Scientist: The target is a putative quinol monooxygenase from Sphingomonadaceae. The site is a helical surface with neighbouring strands and loops, and the binder is a nanobody, numbered sequentially along its chain.

Target: MPDLQHGSIATLIEFTVDVARLDEFLAYMAEVAPGTRSFAGNLGFWTYADPENPAHVVHHVAWDSLASQLRYMEWRESTGVFDMIRSFIIEGPQLTYWQLTDIY

Starting nanobody: QVQLVETGGGLVQPGGSLKLSCAASGSLSSLNHVGWYRQAPGKQRELVATMLSDITEISEDSVKGRFTISRDNAKNTVYLQMNSLKPEDTAVYYCNAFKFEYTFKHYWGQGTQVTVSS

Structure prediction before any mutation:
Amino acid sequence: MPDLQHGSIATLIEFTVDVARLDEFLAYMAEVAPGTRSFAGNLGFWTYADPENPAHVVHHVAWDSLASQLRYMEWRESTGVFDMIRSFIIEGPQLTYWQLTDIY
Amino acid sequence: QVQLVETGGGLVQPGGSLKLSCAASGSLSSLNHVGWYRQAPGKQRELVATMLSDITEISEDSVKGRFTISRDNAKNTVYLQMNSLKPEDTAVYYCNAFKFEYTFKHYWGQGTQVTVSS
Repeated sequence: MPDLQHGSIATLIEFTVDVARLDEFLAYMAEVAPGTRSFAGNLGFWTYADPENPAHVVHHVAWDSLASQLRYMEWRESTGVFDMIRSFIIEGPQLTYWQLTDIY
Repeated sequence: QVQLVETGGGLVQPGGSLKLSCAASGSLSSLNHVGWYRQAPGKQRELVATMLSDITEISEDSVKGRFTISRDNAKNTVYLQMNSLKPEDTAVYYCNAFKFEYTFKHYWGQGTQVTVSS
């Protein structure tokens, strides 16, 4: 895997899925997440859940460049994966974008 | 609904400058990615510059140091400043925006022609 470096782009995506469909969502993510990790320019994909509410999640995706992230988003839009993920969401998504400055 | 309209193209001599504008009917501050592509005759469309929030990137090495992307949220407008233009920069330039809010869609302008020729 390419190493994280100064200028790498982190996207944090916070949302809540329908709790009645949480198992379905997790199964779908297991199916599609490998495509994210293998996409050119991906530096990592980490998923987090709120310990008090497992349907409340954060996805942390790292890219080597904005161009890589944009190409990835175009691909996922064209394949319908984003439409499917949206269908699980009842709150959010809220997105923030960060640029890596230092690694200790 | 977001609509994007490009302006600012034209004929310019090598070494000249142009500033392209992409005006949006929606708020650009609510869009996740905003950027510029170009397509030269007989070539595939290529990403030139992109902006995400206040993070900018020139995506094509041949234009680094010559092109700058910026925006004015009050005017819902994204700009591509193109300096030291070369004949190989001749192309149709398209602006593009991606919006995550419930649509998860890319929005494209219709393009503006840039021709660099003596």

Colleague: The structures are computed, as is every judgment that a swap strengthens, weakens or preserves binding. Initially, the binder's CDR2 rests against target L66 and Y97, while CDR3 lies along target M73, E77, F82 and R86.

Scientist: Does H33V/K105H improve binding?

Colleague: No, it is predicted to be neither better nor worse. In CDR1, valine gives up histidine's hydrogen bond to target Q69 and only grazes L70. In CDR3, H105 loses lysine's contact with target E77. New contacts elsewhere may compensate. The starting design remains the current lead.

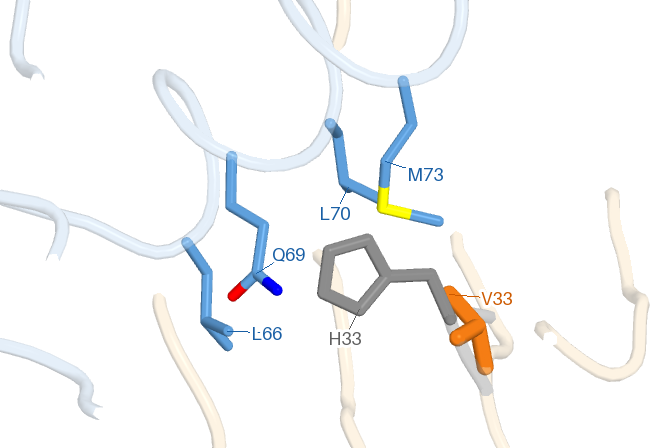
H33V beside target L66, Q69, L70 and M73, with the old side chain gray, the new one orange and target residues blue. Dashes in these pictures mark polar contacts in a single prediction; the text goes by what most predictions agree on, which may be fewer bonds.

Scientist: Would E57R/F98I/F100Y tighten or loosen the grip?

Colleague: Loosen it greatly, the prediction says, leaving no reliable placement. Binder E57 in CDR2 hydrogen-bonds to the backbone of target L66 and A67, which arginine is ill suited to copy. But F98 and F100, which touch target M73 and L95 respectively, change too, so the cause is unresolved.

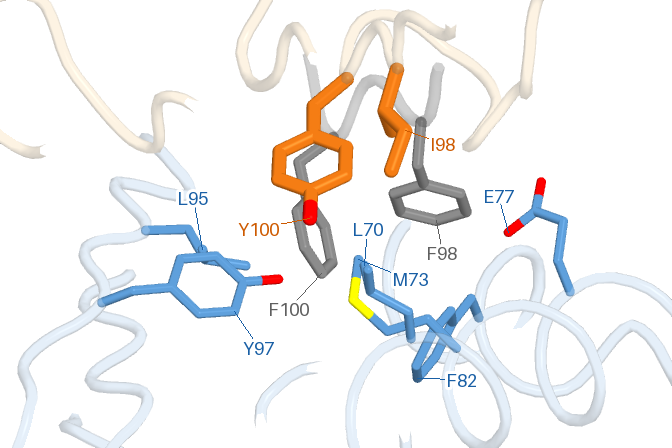
F98I and F100Y near target M73, F82 and L95.

Scientist: Would you expect N32L/E57P to loosen the hold?

Colleague: Yes, a large loss is expected, again without a dependable pose. Leucine cannot make the hydrogen bond from CDR1's N32 to target Y97, and proline lacks E57's carboxylate. Both mutants that lose their pose replace E57, which suggests it matters without isolating it.

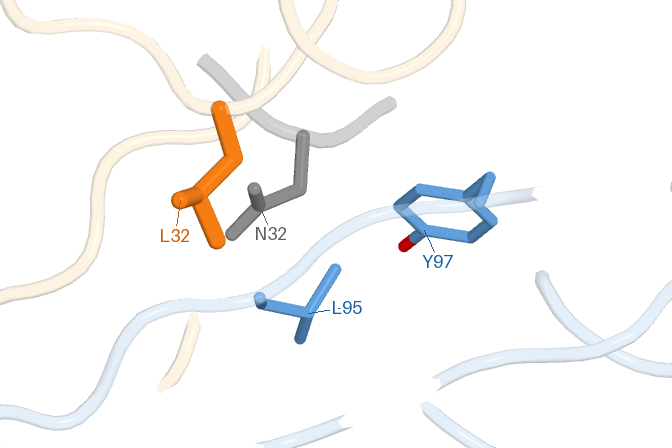
N32L beside target L95 and Y97.

Scientist: With Y102F, does the binder become less sticky?

Colleague: No, it is predicted to become much stickier, and this is now the current lead. The CDR3 tyrosine offers only a backbone hydrogen bond to target R86. Phenylalanine settles among target I13, F15, F82, I85, R86, I89 and P93. That pocket is mostly hydrophobic, so a ring without a hydroxyl is probably easier to bury.

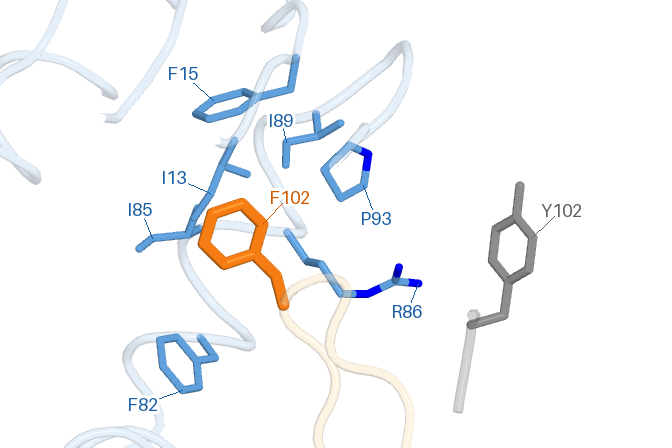
Y102F among target I13, F15, F82, I85, R86, I89 and P93, with the old binder overlaid on the new pose.

Scientist: Assume N32D/H33V is introduced. Is binding predicted to drop?

Colleague: Yes, sharply. Aspartate loses N32's contact with target Y97, although valine meets target L70, which histidine only brushes. Binder F102 also loses part of its pocket. H33V was tolerated in an earlier pair, so the new charge is suspect, but the background differs.

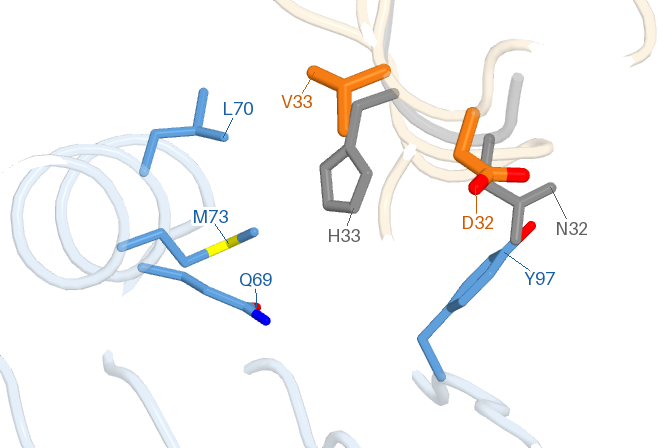
N32D and H33V near target Q69, L70, M73 and Y97.

Scientist: Does E101D/T103R/F104L compromise recognition?

Colleague: No, modelled recognition improves, making this the current lead. In CDR3, L104 keeps phenylalanine's contacts with target M73, E74 and E77 and adds F82, while binder H106 gains a hydrogen bond to E74. D101 only skims target R86 and P93, and R103 lies against R86 despite their like charges. Leucine may fit the helix better, but no swap can be credited alone.

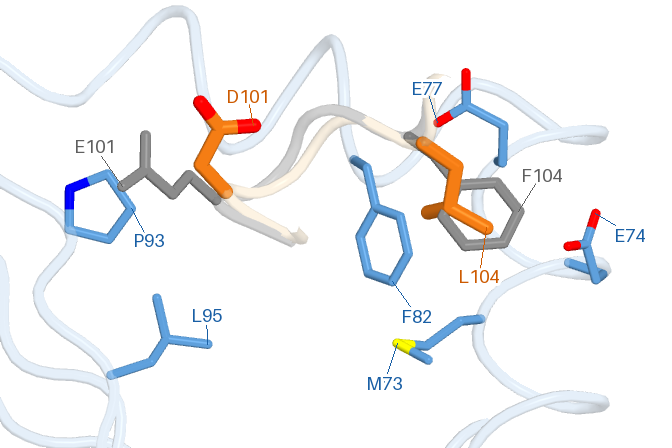
E101D and F104L with target M73, E74, E77, F82 and P93.

Scientist: Is S59P/F102G an improvement?

Colleague: No, a predicted regression. Proline in CDR2 makes firmer contact with target A67. Glycine keeps the backbone hydrogen bond to target R86 but empties the hydrophobic pocket, which is the likelier cause.

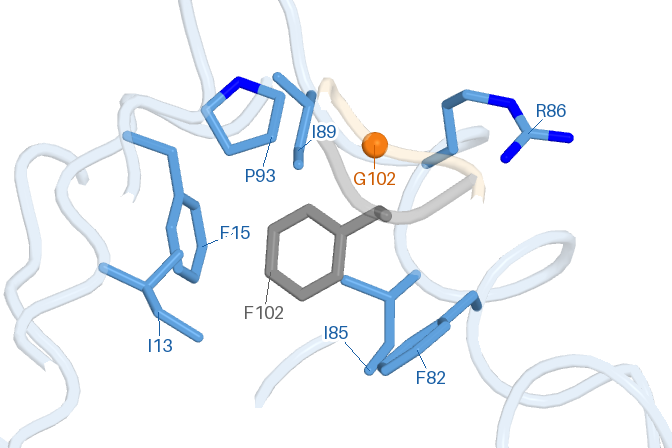
F102G amid target I13, F15, F82, I85, R86, I89 and P93.

Scientist: Would F102L tighten the grip or loosen it?

Colleague: Neither, by the prediction, so the current lead stays. Leucine no longer reaches target I13, F15, I85 or I89, but it touches F82, R86 and P93 and keeps the backbone bond. Partial filling by a nonpolar side chain seems sufficient.

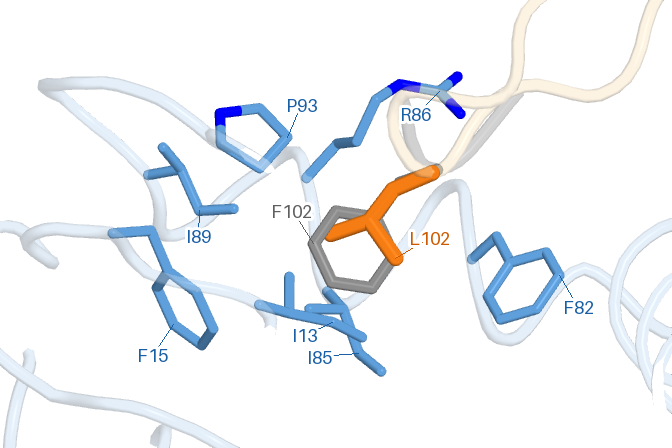
F102L with target I13, F15, F82, I85, R86, I89 and P93.

Scientist: Do you expect L52I/F102Y/R103L to loosen the hold?

Colleague: Yes, the modelled hold is far weaker. I52 in CDR2 retains target L66 and Y97, and L103 touches target R86 without the charge repulsion. Tyrosine enters the pocket but misses target I13 and F15, and binder H106 loses its bond to target E74. The hydroxyl may be costly again, though the swaps cannot be separated.

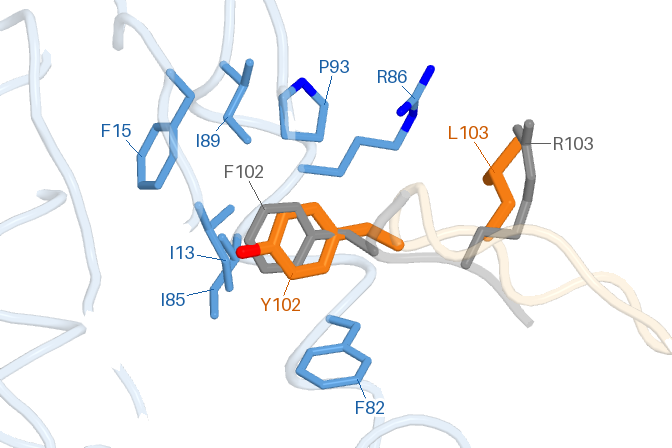
F102Y and R103L near target I13, F15, F82 and R86.

Scientist: Does I55L/F98Y/L104W make the binder less sticky?

Colleague: Yes, much less in the prediction, with no trustworthy pose. In the current lead, CDR2's I55 spans target I9, L66 and Y97 through Q99, while F98 and L104 lie against the helix bearing target M73. Larger side chains might crowd that helix, but there are no new contacts to confirm it.

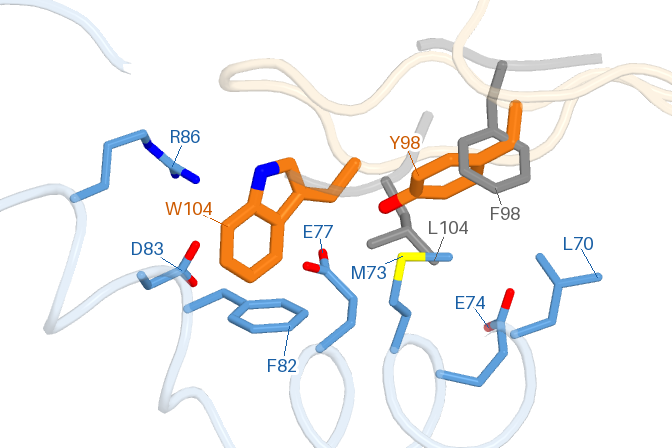
F98Y and L104W near target L70, M73, E74, E77 and F82, with the mutant overlaid on the earlier pose.

Scientist: Suppose R103P is introduced. Is binding predicted to fall?

Colleague: Yes, it falls. Proline removes the like-charge pairing with target R86, but also the packing against it, and merely brushes target E77 and D83. Binder F102 loses target F15, so proline's constrained backbone may shift its neighbour in the pocket.

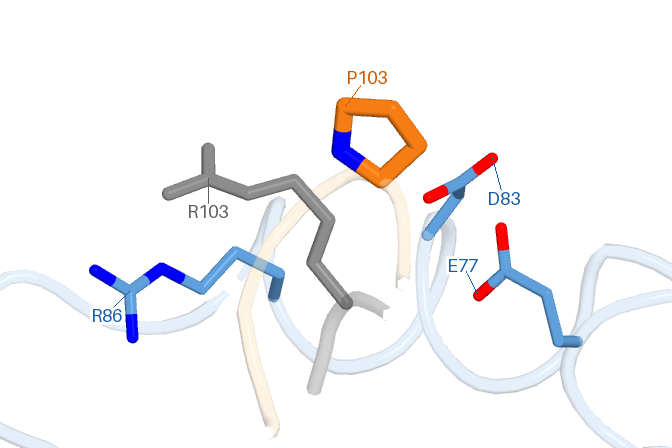
R103P near target E77, D83 and R86.

Scientist: Is recognition compromised by L52Y/F100W?

Colleague: Yes, computed recognition suffers. Tryptophan keeps target M73, F82 and L95 and adds I13. Tyrosine keeps target Y97 but loses L66, and its CDR2 neighbours T50 and I55 shed contacts too. Extra bulk at 52 may disturb that patch, although tryptophan could share the blame.

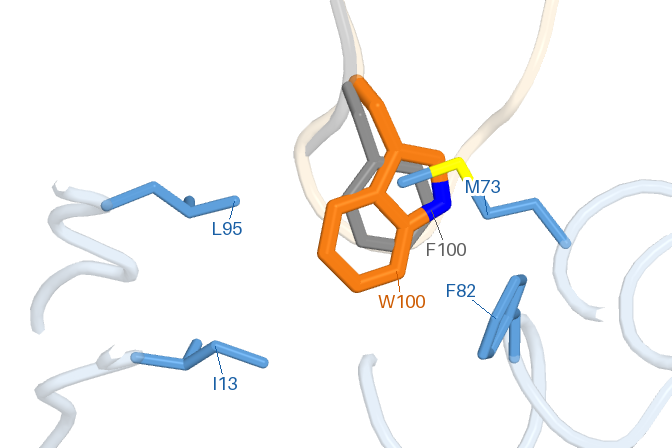
F100W among target I13, M73, F82 and L95.

Scientist: Does L52Y/F98K/F102Y represent an improvement?

Colleague: No, it is predicted to be worse. Y52 again loses target L66. K98 trades contact with target M73 for a salt bridge to E74, while binder H106 loses its bond there. Y102 fills the pocket and hydrogen-bonds to target H59, so tyrosine can fit. The new polar bonds may not repay the cost of shedding water.

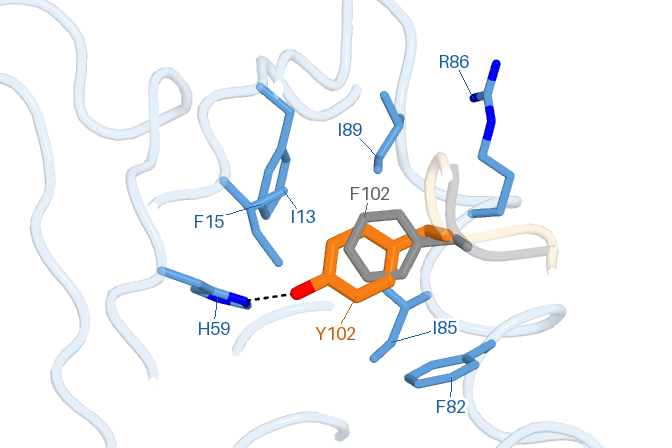
F102Y with target I13, F15, H59, F82, I85, R86 and I89.

Scientist: Would N32Y/T50D/F100I tighten or loosen the grip?

Colleague: Loosen it, as modelled. Y32 finds no lasting partner, where asparagine just touches target Y97. D50 in CDR2 puts a charge beside target L66 and loses L70. I100 loses target M73 and F82 and hardly reaches L95. Both of those changes plausibly weaken hydrophobic packing.

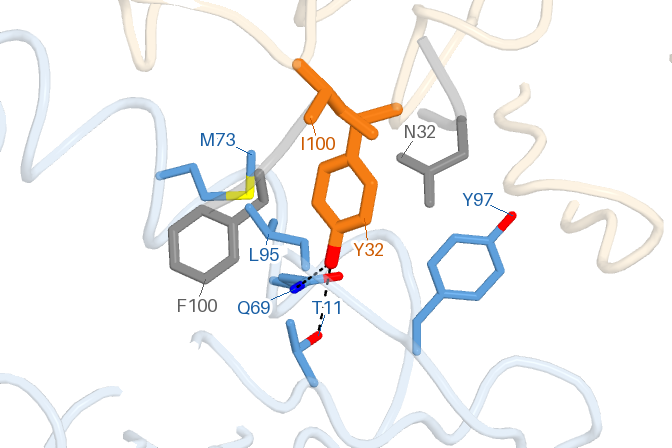
N32Y and F100I near target M73, L95 and Y97, with the old binder overlaid on the new pose.

Scientist: Would you expect T50V to loosen the hold?

Colleague: No, the expected hold is about the same, and the swap is not kept. Valine is close to threonine in shape and touches the same target leucines, L66 and L70. The hydroxyl appears dispensable.

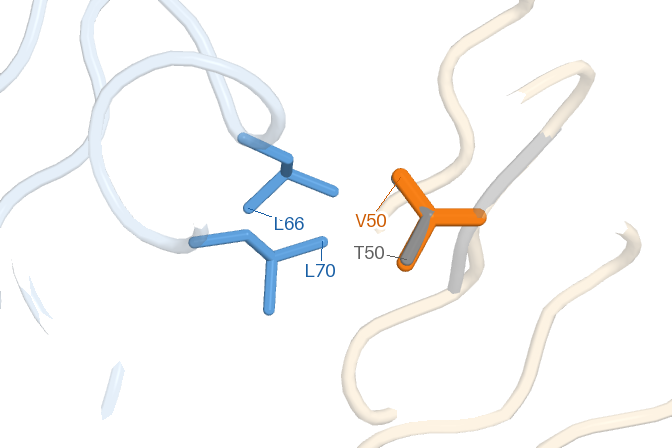
T50V against target L66 and L70.

Scientist: With N32W/F98L, is the binder less sticky?

Colleague: No, it is predicted to be stickier and becomes the current lead. The swapped residues do not explain why: W32 has no stable target contact, and L98 only grazes target L70 and M73, which phenylalanine lies against. Binder L31 gains target Y97, and binder H33 gains L70 and a hydrogen bond to Q69. CDR1 may sit better, though those H33 contacts also appear in weaker mutants.

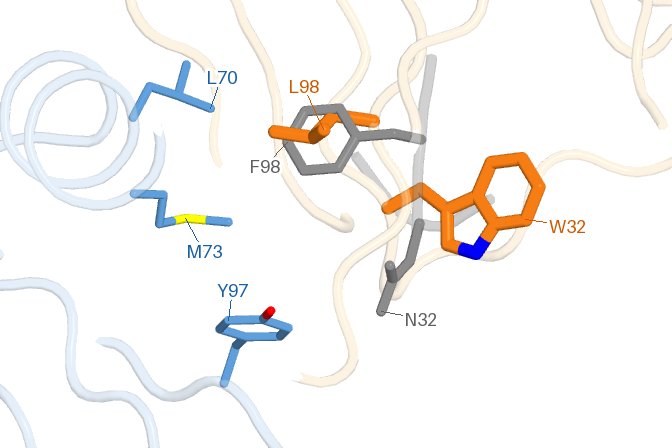
N32W and F98L near target L70, M73 and Y97.

Scientist: Assume F100M/L104G is introduced. Does predicted binding drop?

Colleague: Yes, steeply. Methionine keeps target M73 but leaves F82 and L95 for Q69 and Y97. Glycine abandons leucine's packing along target M73, E74, E77 and F82, along with the backbone bond to E77. Together they probably uncover the hydrophobic surface and make CDR3 more flexible.

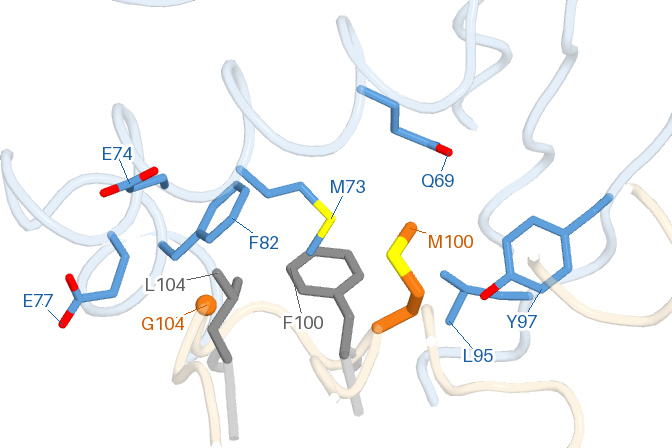
F100M and L104G near target Q69, M73, E77, F82, L95 and Y97.

Scientist: Does S30D/L31F/L52A compromise recognition?

Colleague: Yes, recognition is predicted to worsen. CDR1 position 30 stays clear of the target either way, and F31 loses leucine's contact with target Y97. A52 still meets target L66 and Y97, but offers less surface. Binder W32 gains contacts with target M73, L95 and Y97, apparently too little to offset the losses.

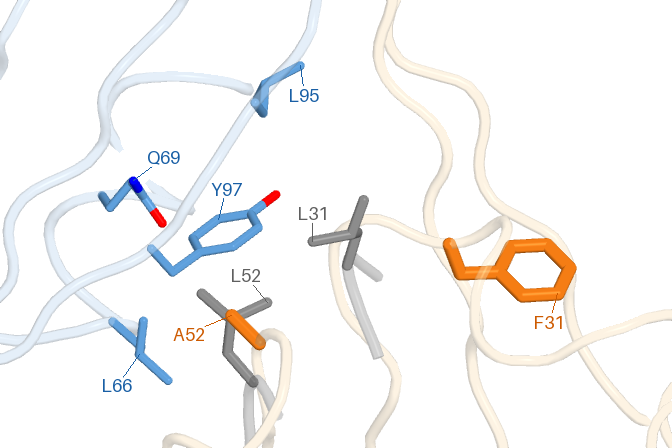
L31F and L52A near target L66, Q69, L95 and Y97.

Scientist: Which design is best overall?

Colleague: The one carrying N32W/F98L/E101D/Y102F/T103R/F104L. It has a confidently modelled interface and is predicted to bind far better than the start.

Final nanobody: QVQLVETGGGLVQPGGSLKLSCAASGSLSSLWHVGWYRQAPGKQRELVATMLSDITEISEDSVKGRFTISRDNAKNTVYLQMNSLKPEDTAVYYCNALKFDFRLKHYWGQGTQVTVSS

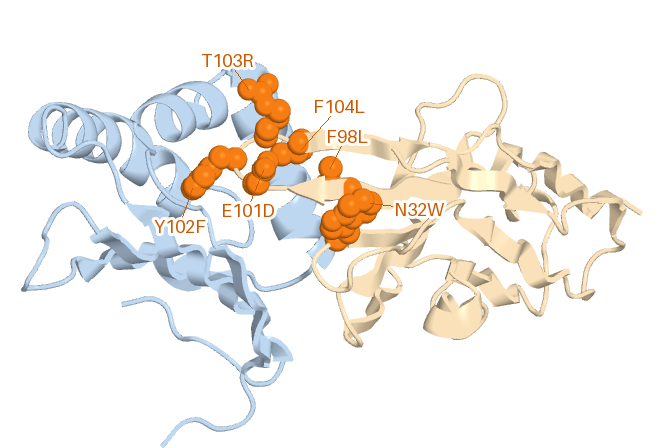
The final complex, with the target pale blue, the binder pale orange and side chains that differ from the start as orange spheres.

Scientist: What does this target want from a binder?

Colleague: The predictions favor a nonpolar side chain at binder 102, in the pocket lined by target I13, F15, F82, I85, I89 and P93. Phenylalanine has the clearest support, and leucine does about as well. Binder F100 and L104 cover the adjoining surface around target M73 and F82. Around target L66, the favored arrangement is threonine or valine at binder 50, leucine at 52 and isoleucine at 55, with binder L31 against target Y97.

Polar contacts frame that core in the final model. Binder E57 bonds to the backbone of target L66 and A67, binder H33 to target Q69, and binder H106 to target E74. Binder D101 forms a salt bridge with target R86.

The predictions disfavor proline at binder 103 and, relative to phenylalanine, tyrosine at 102. On the weaker evidence of combined swaps, they also argue against replacing E57, glycine at 102 or 104, aspartate at 32 or 50, and tyrosine at 52. An added hydrogen bond or salt bridge does not by itself ensure better predicted binding.